A lysine on a helix of the target, a nucleotidyltransferase domain-containing protein from Candidatus Accumulibacter, meets the starting nanobody in three ways: through nonpolar packing, a salt bridge and a hydrogen bond.

Target sequence: MFGHEQSRWDELLQVLRDTFQTNKDIHAAWYYGSVARGEDEPHSDLDIAVIAPDGRVDETVESVRQALREVEDRLYLSCSVVGLSPSDVARLSGGDDWWQNMARDAKILKGVGPEPYAAKLIRQSTKT

Starting nanobody: EVQLVESGGGLVQAGGSLRLSCVASGIISDDNLMAWYRQPPGNERDWVATIIDDDLFYADSVKGRFTVSRDNAKNTLYLQMNSLEPEDTATYYCWDFDNDIWGQGTLVTVSS

A model of the two together, with the target as the first chain:
């Protein structure tokens, strides 16, 4: 039987890539979890992390959610969007279990992956 | 303002090696996150490797075969590619994350 869910995920991912490319407040973006592992179930969300400047995370997440409403409704899919600032990344990458699981599975929507991004932030903080 | 120019691509037999270069027209700080991406024919760009200062990161598909490095005196980023396989055939791009600047790409073709 043809994989209708995989085709809808591919379309949603392409809309996300296009949306994020034009938003300069998004430093990096990743999808993770069951869809990224190819283990999604019919009720799975597409788990998304979006990196935006300190102080602009909530605005950026809301903008992303608004941009996604039409495609989610049309495709009968759901996104779970988590916003992080560079400060959040620096803190979480220091041993947080959620971060470790997310970073293991992550696929890039914009920018670089979670581990190089965190490494850049940590090196900046330790060069004093 | 900074421009990136890749070179070193070409035709190579499977099992062979190539070294790609990415020359910057301006100074690239060690703190800049620099990366190699590749785009196989008819496919999306895939991440290959990243360097920040002396931290190195590789995609699983290239670990142990590819090495990224930098020569600051020459403003040049390198990708040493060993044990090349036909699936490594792609246009290879250099990217400066901090400035969001891409090179124009260099084609690598690996024949079986």
């Amino acid at each position: 039987m043809f994989g209708h869910e995989q085709s809808r995920w591919d379309e949603l991912l392409q809309v996300l890539r296009d949306t994020f490319q034009t938003n300069k407040d998004i430093h990096a973006a990743w999808y993770y979890g069951s869809v990224a592992r190819g283990e999604d179930e019919p009720h799975s969300d597409l788990d998304i992390a979006v990196i935006a400047p300190d102080g602009r995370v909530d605005e950026t997440v809301e903008s992303v959610r608004q941009a996604l409403r039409e495609v989610e409704d049309r495709l009968y899919l759901s996104c779970s969007v988590v916003g992080l600032s560079p400060s959040d990344v620096a803190r979480l990458s220091g041993g947080d279990d959620w971060w470790q699981n997310m970073a293991r599975d992550a696929k890039i929507l914009k920018g670089v992956g979670p581990e190089p991004y965190a490494a850049k932030l940590i090196r900046q903080s330790t060069k004093t | 303002e900074v421009q990136l120019v890749e070179s070193g691509g070409g035709l190579v037999q499977a099992g062979g090696s190539l070294r790609l270069s990415c020359v910057a027209s301006g100074i690239i700080s060690d703190d800049n996150l620099m990366a190699w991406y590749r785009q196989p024919p008819g496919n999306e760009r895939d991440w290959v490797a990243t360097i920040i200062d002396d931290d190195l990161f590789y995609a699983d598909s290239v670990k142990g075969r590819f090495t990224v490095s930098r020569d600051n005196a020459k403003n040049t980023l390198y990708l040493q590619m060993n044990s090349l396989e036909p699936e490594d055939t792609a246009t290879y791009y250099c990217w400066d994350f901090d400035n969001d600047i891409w090179g124009q790409g260099t084609l690598v073709t690996v024949s079986s």

All structures and binding effects described here are inferred by computation, not measured. Numbering is sequential along each chain and follows no antibody scheme.

That lysine is Lys120. The binder's Leu33 and Phe97 lie against it, Asp98 pairs with its charge, and Asp31 makes a backbone hydrogen bond to it. Nearby, the target offers a largely nonpolar surface, formed by Ile108 on a strand, Gly111 and Val112 in a loop, and the helical Pro116, Tyr117 and Ala119. Farther along, its Arg123 and Lys127 meet binder aspartates. Each mutant is made from, and compared with, the best design so far, called the template.

## Phe57Gly

Phe57Gly, in CDR2, is predicted to impair binding. The phenylalanine covers the target's Glu115, Pro116 and Ala119, whereas the mutant cannot be placed reliably. Glycine probably costs that packing and may also loosen the backbone.

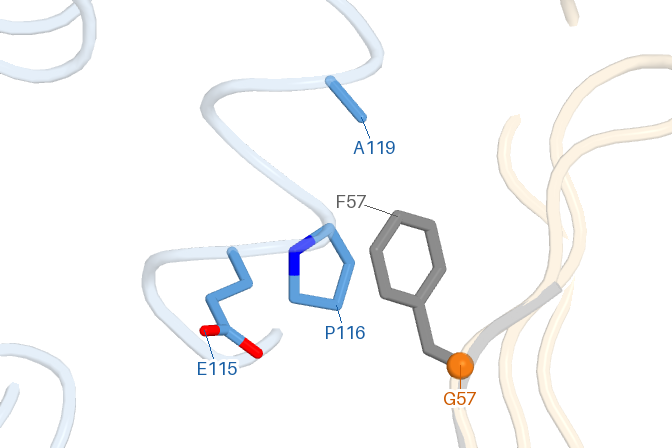
Phe57Gly laid onto the template's pose, with the old side chain gray, the new residue orange, and target Glu115, Pro116 and Ala119 blue. Dashes in these pictures mark polar contacts in a single prediction; the text follows the consensus of the predictions, so the two can differ.

## Ser29Thr

Ser29Thr, in CDR1, leaves predicted binding about the same and is not kept. Neither side chain touches the target consistently, so an extra methyl group has little to act on. Elsewhere, binder Asp55 loses its salt bridge to target Arg123 at no evident cost.

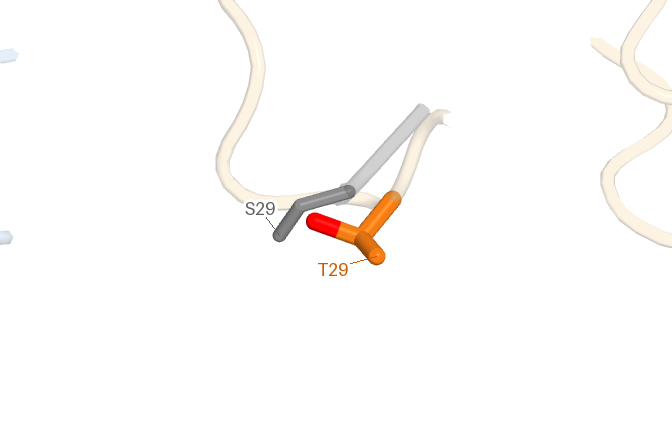
Ser29Thr, with the old binder laid onto the new pose and no target residue near enough to draw.

## Leu33Phe

With Leu33Phe, in CDR1, the design comes out far behind in the prediction. Leucine sits among the target's Val112, Pro116 and Lys120, and the mutant finds no convincing binding mode. Phenylalanine is hydrophobic too, so its larger, rigid ring is the likely problem.

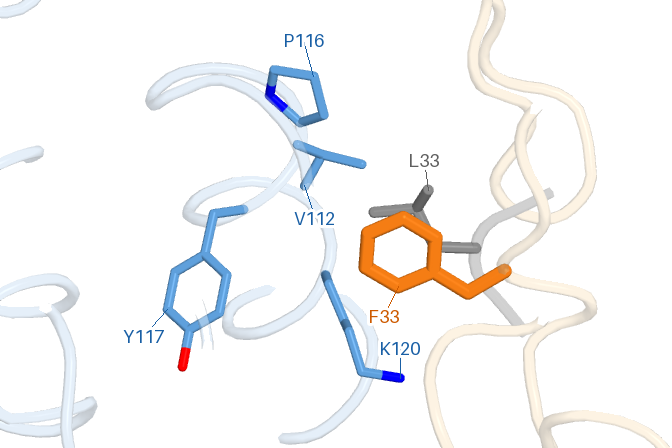
Leu33Phe beside target Val112, Pro116, Tyr117 and Lys120.

## Trp95Tyr

Trp95Tyr, in CDR3, is predicted to improve binding and enters the template. Both rings rest on the target's Gly111 and Val112, while the binder's framework Glu44 gains a salt bridge to target Arg17. The smaller ring may let the nanobody settle differently against the loop.

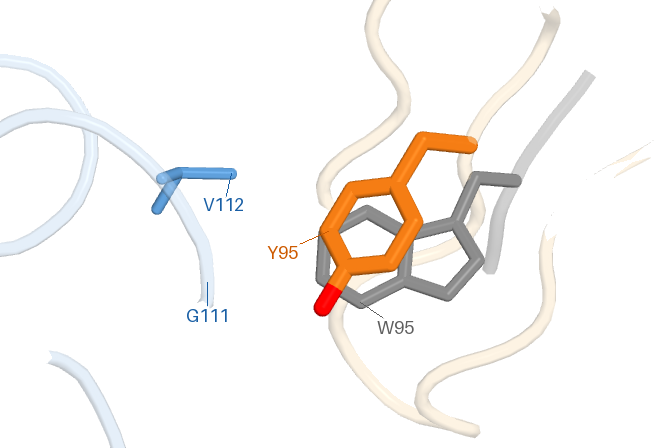
Trp95Tyr with target Gly111 and Val112.

## Leu33Trp

Leu33Trp is predicted to impair binding severely. Leucine's fit against target Val112, Pro116 and Lys120 gives way to an uncertain complex. As with phenylalanine, the space seems too tight for an aromatic ring.

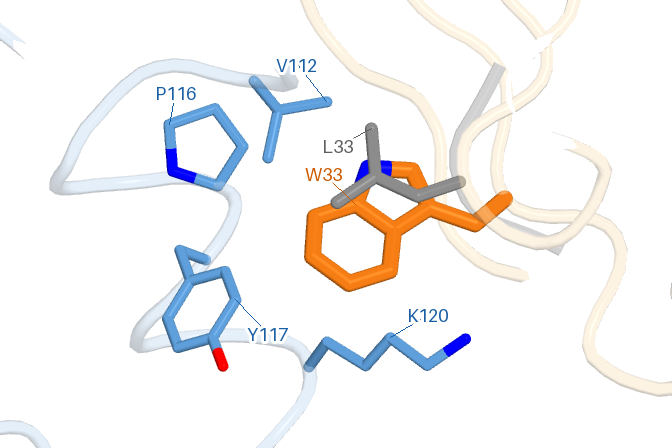
Leu33Trp among target Val112, Pro116, Tyr117 and Lys120.

## Asp98Ser

The CDR3 mutant Asp98Ser falls far behind in the prediction. Aspartate forms a salt bridge with target Lys120, and with serine no dependable pose emerges. Serine is polar but shorter and uncharged, which suggests that the charge pair helps anchor the interface.

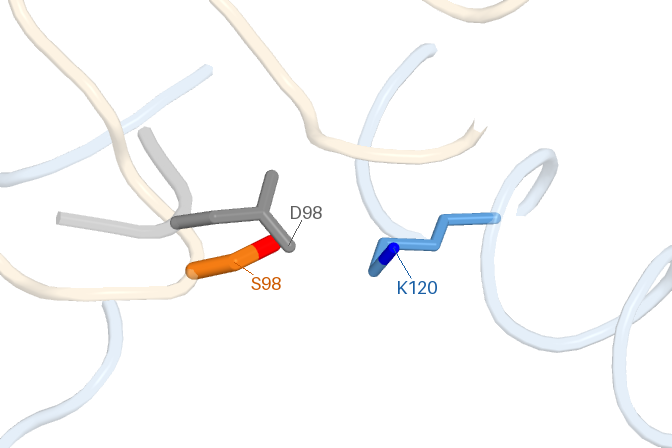
Asp98Ser next to target Lys120.

## Tyr95Asp + Asp98Ser

Together, Tyr95Asp + Asp98Ser greatly impair predicted binding. They remove both the ring on target Gly111 and Val112 and the charge partner of target Lys120, leaving the binder's placement unresolved. Since Asp98Ser alone already brings a large loss, the effect of Tyr95Asp cannot be read here.

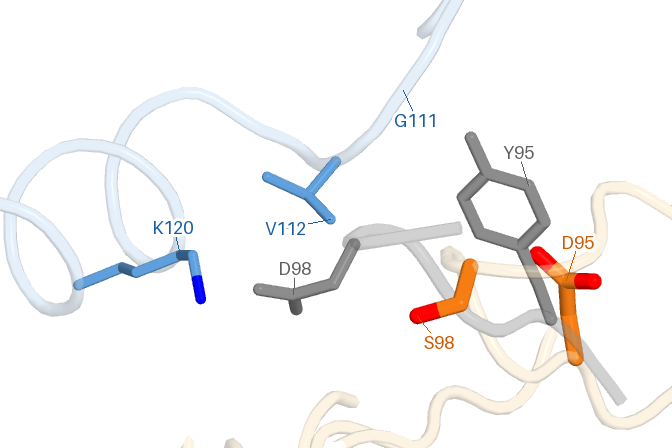
Tyr95Asp + Asp98Ser with target Gly111, Val112 and Lys120.

## Leu33Met + Thr50Gln

The prediction puts Leu33Met + Thr50Gln far behind the template. Binder Leu33 and CDR2's Thr50 both touch target Pro116, with the leucine also reaching Val112 and Lys120, but the mutant has no trustworthy pose. Two longer, more flexible side chains may crowd the proline, though neither can be blamed individually.

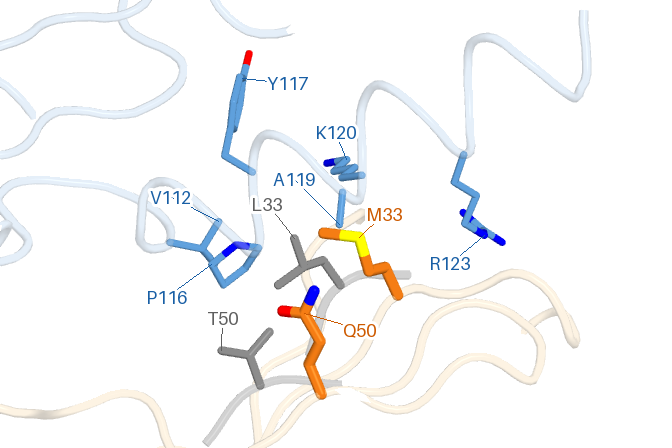
Leu33Met + Thr50Gln with target residues including Val112, Pro116, Ala119 and Lys120.

## Phe57Trp

Phe57Trp comes out ahead in the prediction and joins Tyr95 in the template. Tryptophan meets the same target residues, Glu115, Pro116 and Ala119, and its broader ring plausibly covers them more fully, consistent with the loss on changing to glycine. Other contacts shift too: binder Phe97 reaches target His27, while binder Glu44 loses its salt bridge to Arg17 and binder Tyr95 leaves Val112.

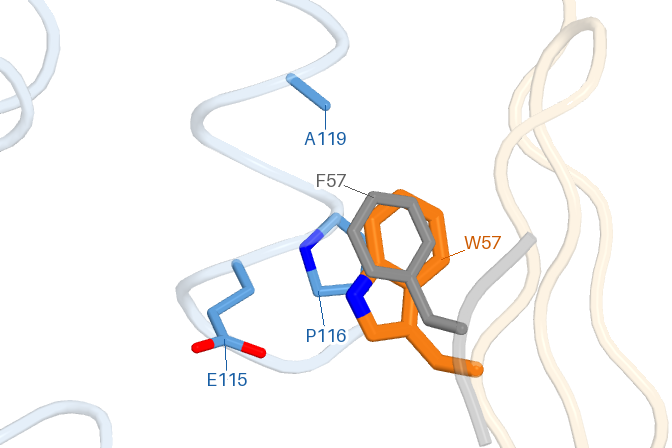
Phe57Trp against target Glu115, Pro116 and Ala119.

## Trp57Phe + Phe97Tyr

Trp57Phe + Phe97Tyr is predicted to impair binding greatly. The restored phenylalanine keeps target Glu115 and Pro116 but misses Ala119. In CDR3, Tyr97 stays on target Gly111 and Val112 and hydrogen-bonds to the backbone of His27, but no longer packs against His27 or Tyr117. Undoing a favorable mutation probably explains some of the loss, and the tyrosine's share is unknown.

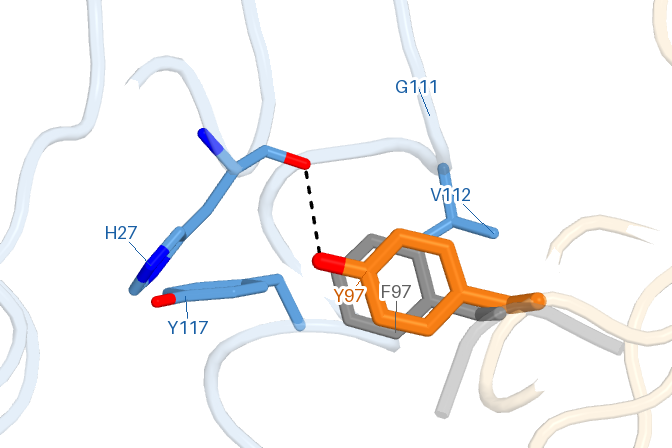
Phe97Tyr with target His27, Gly111, Val112 and Tyr117.

## Leu33Asp

Leu33Asp lands far behind in the prediction. Leucine's contacts with target Val112, Pro116 and Lys120 give way to no credible arrangement. An acid near a lysine can look attractive, but this position appears to face mostly hydrocarbon, where stripping water from a carboxylate is costly.

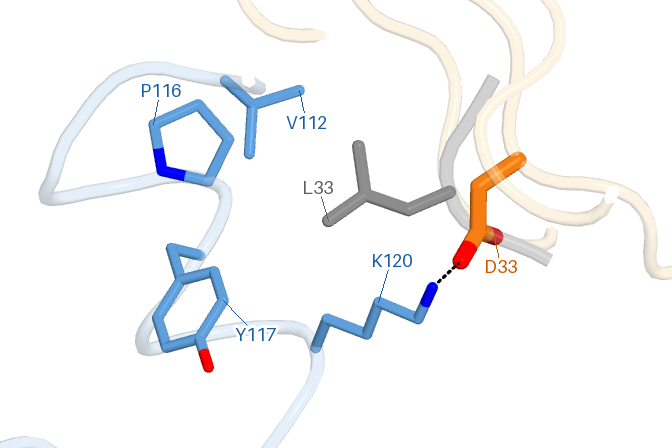
Leu33Asp beside target Val112, Pro116, Tyr117 and Lys120.

## Leu33Ile

Leu33Ile comes out about level in the prediction, so the template keeps leucine. Isoleucine preserves the contacts with target Val112, Pro116 and Lys120, and binder Ile52 now also touches that proline. The position seems to tolerate different branching when size and aliphatic character are retained.

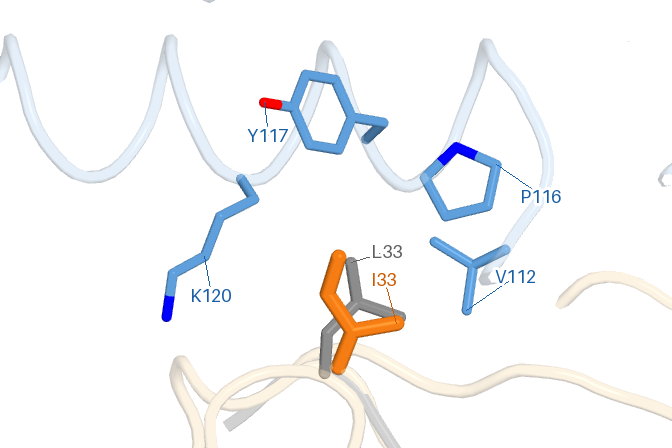
Leu33Ile among target Val112, Pro116, Tyr117 and Lys120.

## Asp31Trp

In CDR1, Asp31Trp is predicted to impair binding. Tryptophan retains the backbone hydrogen bond to target Lys120 and the packing against Lys127, but loses the salt bridges that the template's aspartate makes with target Arg123 and Lys127. Binder Asp55 regains its bridge to Arg123, apparently without making up for the missing charge.

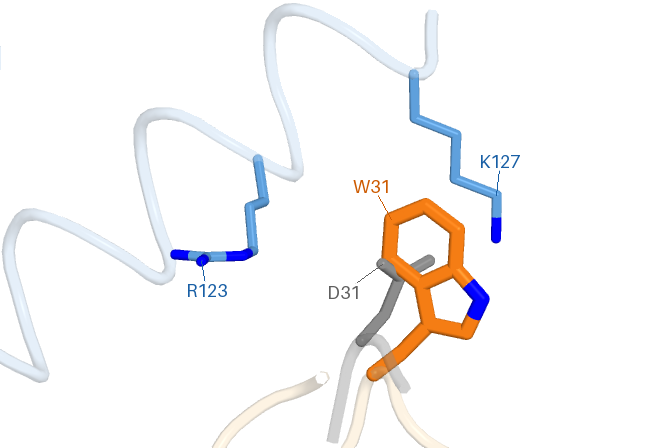
Asp31Trp with target Arg123 and Lys127.

## Asp30Glu + Phe97Leu

Predicted binding is much impaired by Asp30Glu + Phe97Leu. CDR1's Asp30 only grazes target Arg123, and glutamate makes no lasting contact. That arginine also exchanges binder Asp31 for Asp55 as a salt-bridge partner. Binder Leu97 holds target Gly111 and Val112 but loses His27 and Tyr117. Losing the ring is a plausible cause, although the pair does not isolate it.

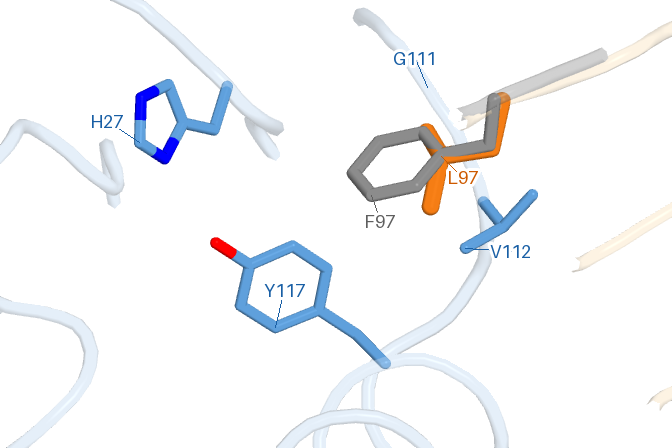
Phe97Leu near target His27, Gly111, Val112 and Tyr117.

## Leu33Val + Ile52Leu

Leu33Val + Ile52Leu comes out ahead in the prediction, and both mutations enter the template. The shorter valine keeps target Val112 and Lys120 but gives up Pro116. In CDR2, leucine adds target Ala119 to isoleucine's contacts with Lys120 and Arg123, while binder Phe97 slips off target His27. The two side chains may fit the helix better together, but neither earns separate credit.

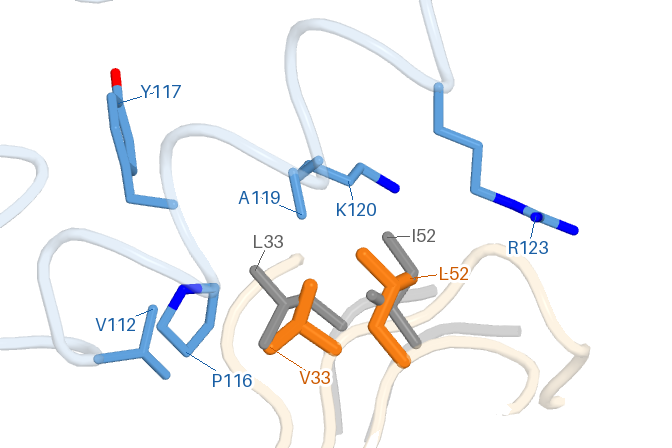
Leu33Val + Ile52Leu with target Val112, Pro116, Tyr117, Ala119, Lys120 and Arg123.

## Tyr95Arg

Tyr95Arg is predicted to impair binding sharply. Tyrosine lies against target Gly111, whereas the arginine mutant has no well-defined placement. Glycine exposes a patch of backbone that suits a flat ring, and a flexible, charged side chain is probably a poor substitute.

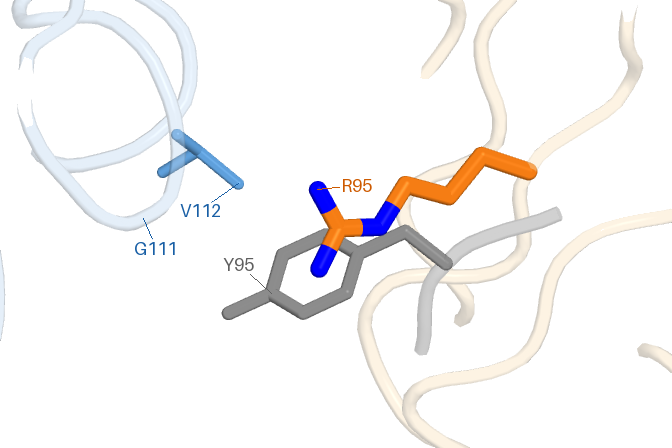
Tyr95Arg beside target Gly111 and Val112.

## Trp57Tyr + Phe97Tyr

Trp57Tyr + Phe97Tyr comes out far behind in the prediction. Binder Tyr57 still touches target Glu115 and Pro116, but lacks both the Ala119 contact and the hydrogen bond to Glu115 that tryptophan makes in this template. Binder Tyr97 keeps target Gly111, Val112 and Tyr117 and again bonds to the His27 backbone. The two effects cannot be separated, but gaining a hydrogen bond clearly does not guarantee a better prediction.

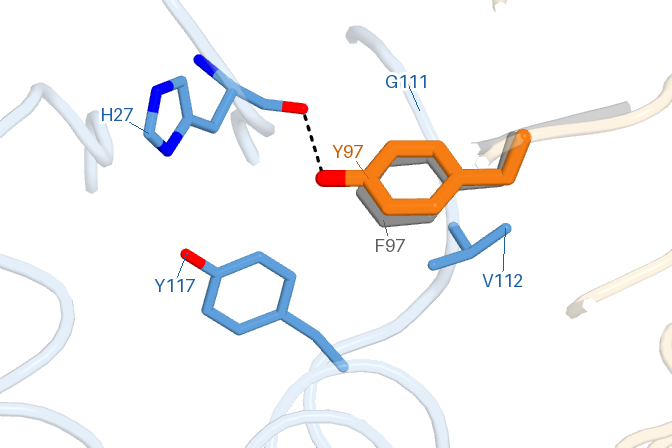
Phe97Tyr alongside target His27, Gly111, Val112 and Tyr117.

## The final design

The best design carries Leu33Val + Ile52Leu + Phe57Trp + Trp95Tyr. It comes out far ahead of the starting nanobody in the prediction, with a confidently modelled interface.

Final sequence: EVQLVESGGGLVQAGGSLRLSCVASGIISDDNVMAWYRQPPGNERDWVATILDDDLWYADSVKGRFTVSRDNAKNTLYLQMNSLEPEDTATYYCYDFDNDIWGQGTLVTVSS

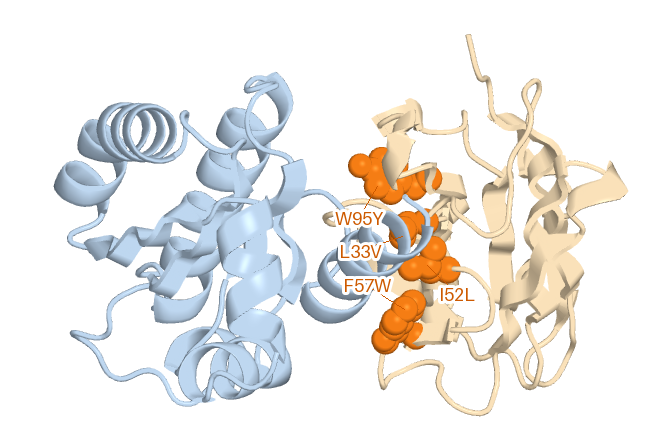
The final complex, with the target pale blue, the binder pale orange, and the side chains that differ from the start as orange spheres.

## What this target wants

The predictions favor a close nonpolar fit around the target's Val112, Pro116 and Lys120. Binder position 33 does best with a compact aliphatic side chain: leucine or isoleucine, or, better, valine paired with Leu52. Aromatic rings are favored around it, with binder Trp57 over target Glu115, Pro116 and Ala119, binder Tyr95 on Gly111, and binder Phe97 against Gly111, Val112 and Tyr117.

They also favor acids facing the helix's positive charges: binder Asp98 for target Lys120, and binder Asp31 for Arg123 and Lys127. The binder's Asp53, Tyr37 and Trp47 contact target Arg123, Gly111 and Ile108 respectively, though their importance is untested.

The predictions argue against aromatic or acidic residues at binder position 33, glycine at 57, arginine at 95, and removing the acid at 31 or 98. Replacing binder Phe97 or lengthening Thr50 also looks unpromising, though that evidence comes only from double mutants.